Mutating a minibinder against a fungal phosphotransferase

The target is a phosphotransferase family protein from Dikarya: MQYSVPTTTHTSSLPTTSLTSSIMTRTVYLLIYSSPLFPAHWALWIPSLHDPTIGKRLHVEGDASNGFEIAFIRNYVLDVTSRPHQSLPLAEVADHHVLDVNGDGSPSSDSIAHDDLERVLLSVPAPGASLVSSSSQGPRKRVQIQNCQTWLSDAVAALVEHGIMNQSALQIIDNAPKN

The starting minibinder is: MKLHFTISELRQIFRYAPEDGNYPIDLLGDDSVPDEEVVEAALDAAKRYPKYGDDVEIVLDEE

All structures and binding outcomes here are computer predictions, not measurements.

Q: The first candidate changes binder K to R at position 47, which has no steady target contact, and Y to N at position 49. Y49 rests against target L37, F38 and P39 and hydrogen bonds to N179 and the F38 backbone. Does this sacrifice binding strength?

A: No, predicted strength is roughly preserved. N49 makes just a hydrogen bond to the target's L37 backbone, so the contacts don't explain the tolerance. The starting design remains the parent sequence.

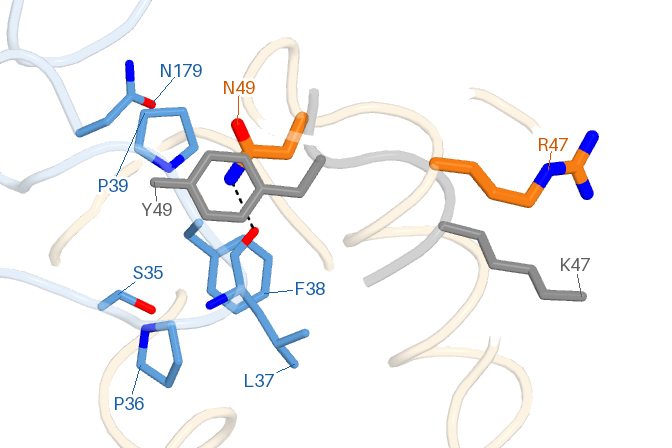
Y to N at position 49 and K to R at position 47 (old side chains gray, new orange), with target L37, F38 and N179 in blue. These views use one predicted model apiece and draw its polar contacts as dashes; the text counts only contacts that most of the models share.

Q: Next come I to V at position 13, F to L at 14 and G to K at 21. I13 and F14, in the binder's first helix, touch target L37 and F38, while G21 grazes target A64. Is this harmful or helpful to the complex?

A: Very harmful, with no reliable binding position predicted. Smaller hydrophobic side chains may cover the target loop poorly, though the lysine could also be responsible.

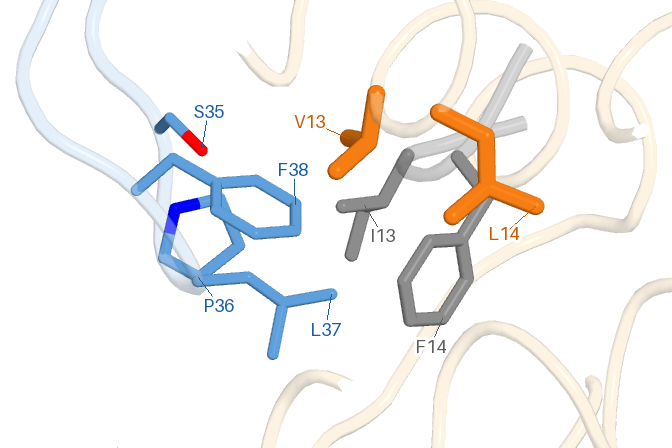
I to V at position 13 and F to L at position 14, with target P36, L37 and F38.

Q: Binder E19 brushes target G62, A42 brushes target L37, and Y49 lies along the target's F38 loop. Would E to M at position 19, A to W at 42 and Y to S at 49 be a gain or a loss?

A: A large predicted loss, leaving the binder's placement uncertain. Tryptophan may crowd a space suited to alanine, and serine may be too short to replace tyrosine.

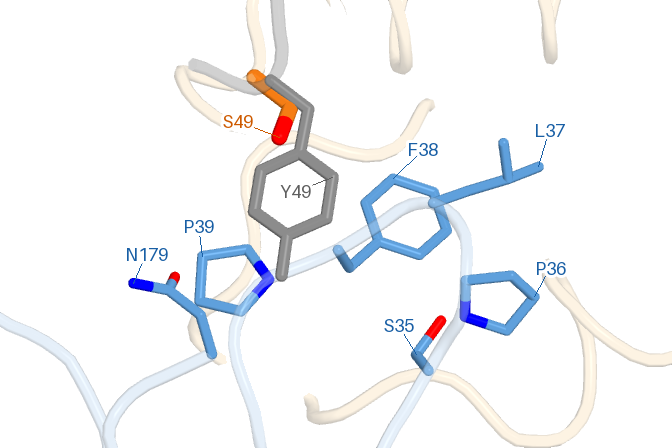
Y to S at position 49, overlaid on the parent's pose, with target L37, F38 and N179.

Q: Binder F5 touches target P36 and L37, F14 touches L37 and F38, and E19 is peripheral. Does changing F to Y at position 5, F to S at 14 and E to R at 19 sacrifice strength?

A: Yes, predicted strength falls sharply, and no convincing complex forms. Losing the hydrophobic ring at 14 is one plausible cause.

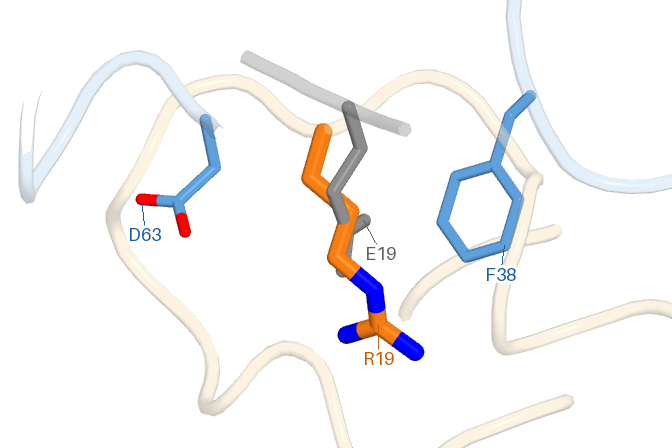
E to R at position 19, overlaid on the parent's pose, with target F38 and D63.

Q: Binder Y49 covers the target's F38 loop, and Y52 hydrogen bonds to its backbone at P36. Is Y to Q at position 49 with Y to I at 52 harmful or helpful?

A: Very harmful in the prediction. The binder shifts, Q49 touches target L37 and F38 without hydrogen bonding, and I52 finds no steady partner. The lost bonds probably helped align the binder.

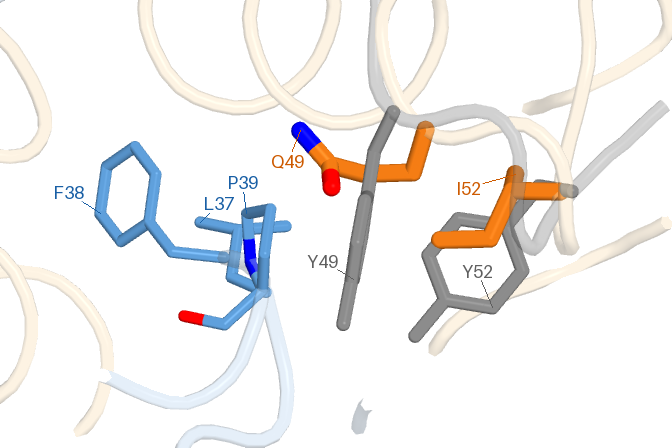
Y to Q at position 49 and Y to I at position 52, with target L37, F38 and P39.

Q: Binder Y16 leans on target R83, while G21 and A42 skim target A64 and L37. Would Y to D at position 16, G to Q at 21 and A to I at 42 be a gain or a loss?

A: A heavy computed loss, with no dependable pose. Aspartate could in principle pair with arginine, but lost ring packing or added bulk elsewhere may outweigh that.

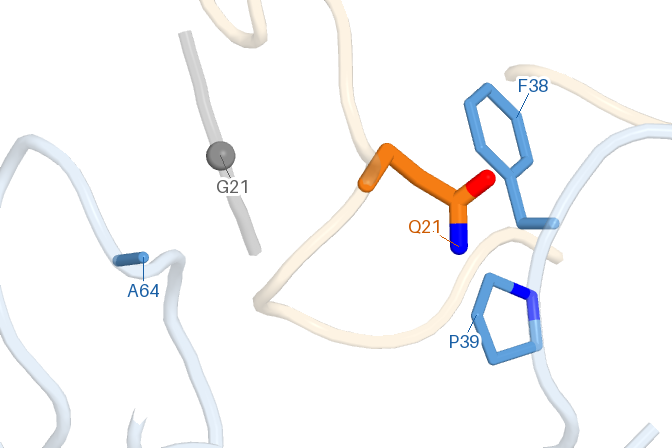
G to Q at position 21, overlaid on the parent's pose, with target F38, P39 and A64.

Q: Binder I13 meets target P36, L37 and F38, Y16 meets R83, and D20 has no steady partner. Does changing I to F at position 13, Y to Q at 16 and D to Y at 20 cost strength?

A: Yes, a great deal of predicted strength. Without a trustworthy structure, the contacts cannot say why.

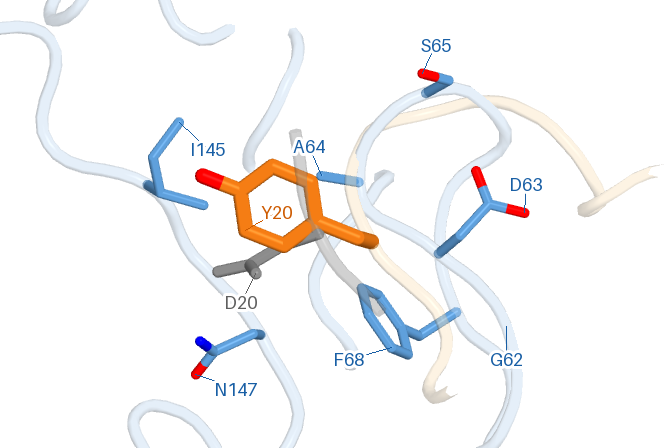
D to Y at position 20, overlaid on the parent's pose, with target G62, D63 and I145.

Q: This candidate has I to M at position 13, which sits against the target's F38 loop, and A to S at 42, which grazes target L37. Harmful or helpful?

A: Strongly harmful, as modelled. M13 reaches the same residues, but the binder moves and its Y49 loses target P39. Isoleucine's branched shape may matter, or position 42 may tolerate polarity poorly.

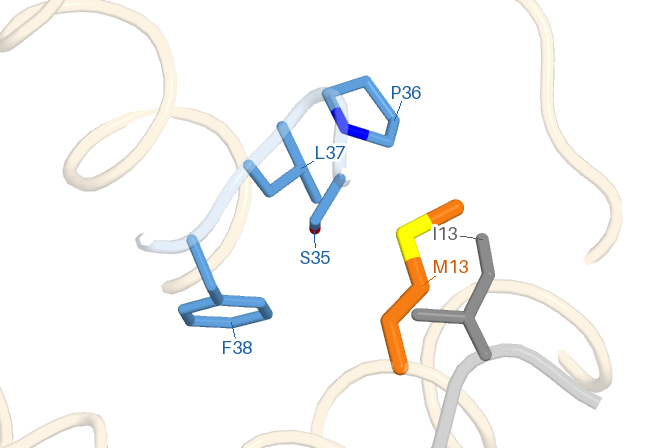
I to M at position 13, with target P36, L37 and F38.

Q: Binder Y16 contacts target R83, A45 contacts target F38, and N22 has no lasting contact. Would Y to R at position 16, N to D at 22 and A to S at 45 be a gain or a loss?

A: A large predicted loss, with no clear docking position. Arginine may repel target R83, and serine may suit the F38 ring less than alanine does.

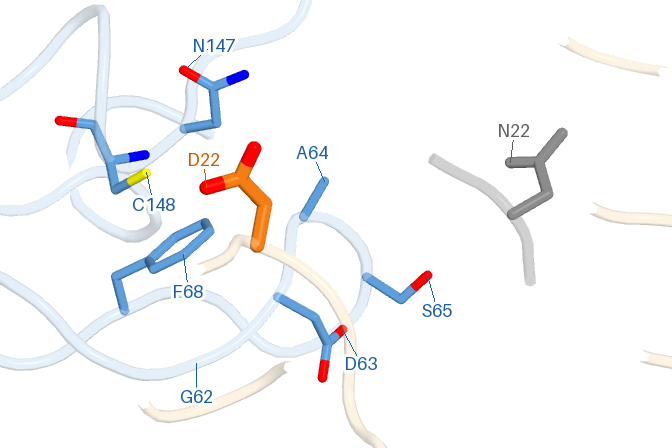
N to D at position 22, overlaid on the parent's pose, with target G62, D63 and S65.

Q: None of binder I25, K47 and L60 steadily touches the target. Does changing I to Y at position 25, K to R at 47 and L to I at 60 sacrifice strength?

A: No, predicted strength improves, and all three mutations enter the parent sequence. Y25 now lies against target F38, while R47 and I60 stay out of contact. Aromatic packing is a plausible reason, though it isn't tested alone.

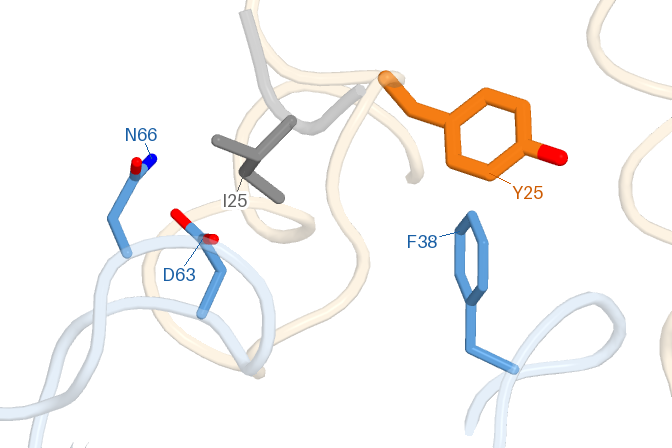
I to Y at position 25, with target F38, D63 and N66.

Q: Binder R48 has no steady partner, while Y49 spans target P36 through P39 and N179. Is R to S at position 48 with Y to N at 49 harmful or helpful?

A: Very harmful to the modelled complex. N49 bonds only to the target's L37 backbone. Binder A42 and K51 gain contact with target L37 and N179, respectively, apparently too little to compensate here.

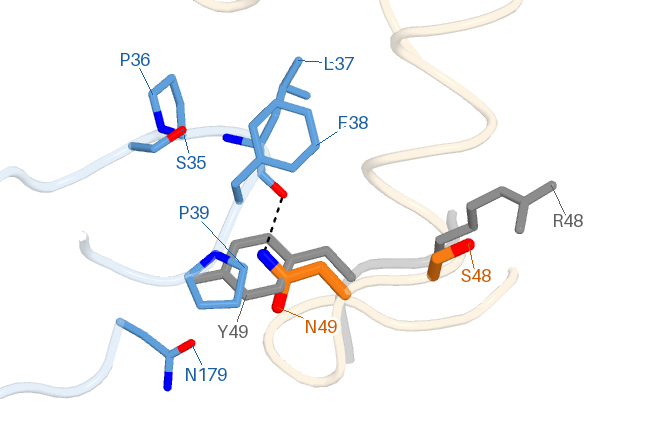
Y to N at position 49 and R to S at position 48, with target L37, F38 and N179.

Q: Binder Y25 and Y49 both touch target F38. Would Y to P at position 25 with Y to N at 49 be a gain or a loss?

A: A predicted loss. P25 only skims target D63, and N49 contacts target P39 and the L37 backbone. Both give up F38, and binder G21 loses a backbone hydrogen bond to target G62, which together may explain the decline.

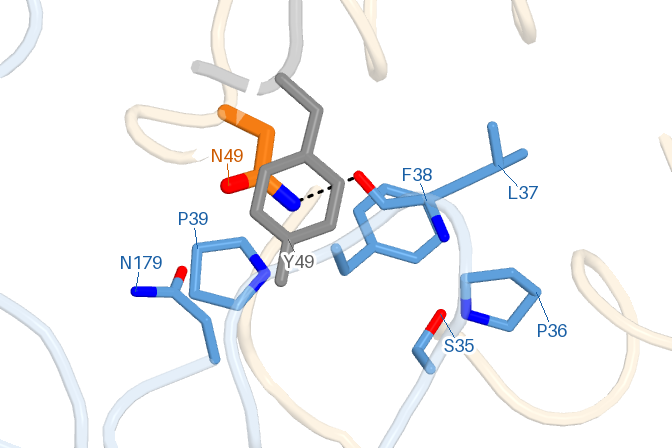
Y to N at position 49, with target L37, F38 and P39.

Q: Neither binder P24 nor R48 has a steady target contact. Does P to K at position 24 with R to S at 48 sacrifice strength?

A: No, computed strength rises, and this becomes the parent sequence. K24 hydrogen bonds to target S65. Binder D20 takes over the salt bridge to target R57 from binder E19, which escapes the like charge of target E61. Better polar pairing may be the benefit, though neither mutation is isolated.

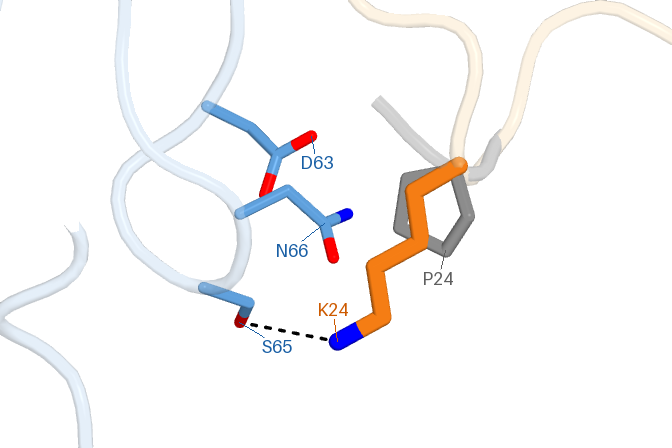
P to K at position 24, with target D63, S65 and N66.

Q: Binder Y49 still covers target L37, F38 and P39 and bonds to N179, while V56 lacks steady contact. Is Y to N at position 49 with V to P at 56 harmful or helpful?

A: Helpful in the prediction, and both join the parent sequence. N49 now hydrogen bonds to target N179 and the backbones of L37 and F38, and rests against F38 and P39. Earlier N49 candidates lack this network, so it probably depends on the surrounding sequence, perhaps P56 or K24.

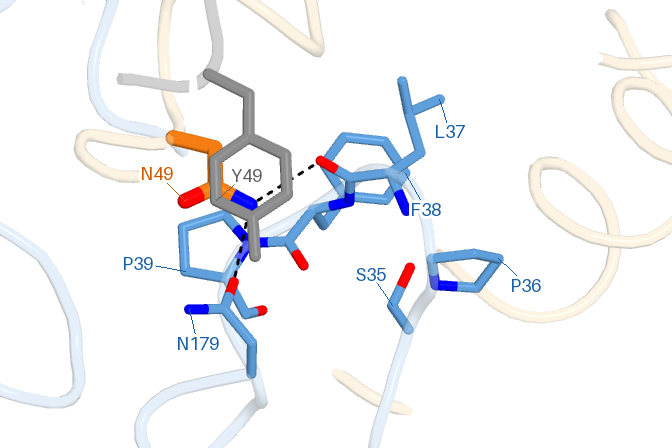
Y to N at position 49, with target L37, F38, P39 and N179.

Q: Binder F5 touches target P36 and L37, Y23 grazes target E61, and N49 holds that network. Would F to L at position 5, Y to G at 23 and N to Q at 49 be a gain or a loss?

A: A large modelled loss. The binder shifts, L5 keeps only target P36, Q49 keeps only P39, and K24 lets go of S65. Glutamine's extra carbon may misplace its amide, since neither Q49 candidate hydrogen bonds there.

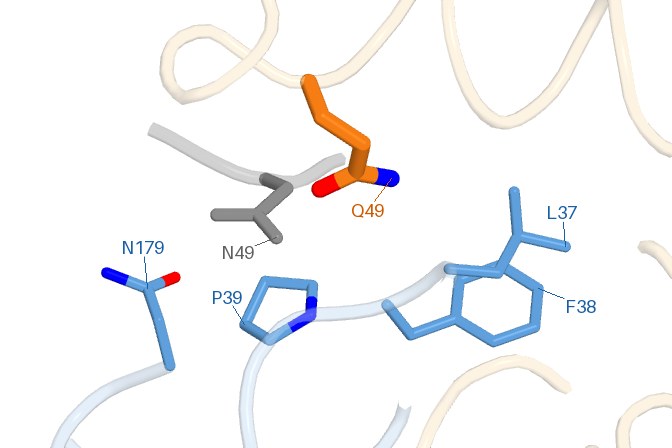
N to Q at position 49, with target L37, F38, P39 and N179.

Q: Binder F5, F14 and Y52 all touch target L37, and Y52 also bonds to the P36 backbone. Does changing F to V at position 5, F to N at 14 and Y to F at 52 sacrifice strength?

A: Yes, predicted strength drops steeply, and the pose is unresolved. Removing two rings and a hydroxyl likely strips away both packing and a hydrogen bond.

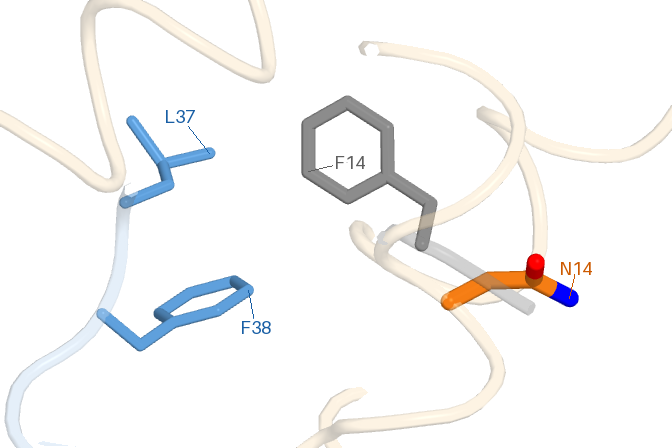
F to N at position 14, overlaid on the parent's pose, with target L37 and F38.

The best design carries K24, Y25, R47, S48, N49, P56 and I60, and is predicted to bind far better than the start: MKLHFTISELRQIFRYAPEDGNYKYDLLGDDSVPDEEVVEAALDAARSNPKYGDDPEIVIDEE

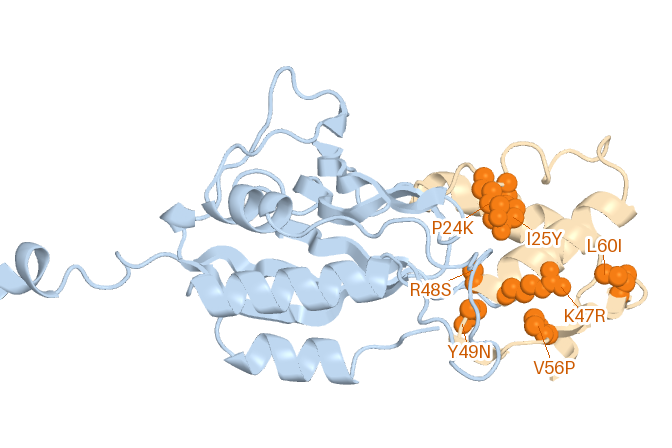
The final complex, with the target pale blue, the binder pale orange and mutated side chains as orange spheres.

The predictions favor a hydrophobic cradle around target P36, L37 and F38: aromatic rings at binder positions 5, 14 and 25, isoleucine at 13 and a small alanine at 45. They also favor hydrogen bonds to that loop's backbone from Y52 and position 49, where tyrosine serves and asparagine succeeds only in some sequences.

On the polar side, they favor binder Y16 against target R83, E19 bonding to target T81, an acidic D20 pairing with target R57 and R83, G21 meeting the target's G62 backbone, and K24 reaching target S65.

They disfavor candidates that shrink the rings at 5 and 14, replace I13, Y16, G21, A42 or Y52, or put glutamine at 49. Each of those mutations comes with others, so the individual warnings remain inferences.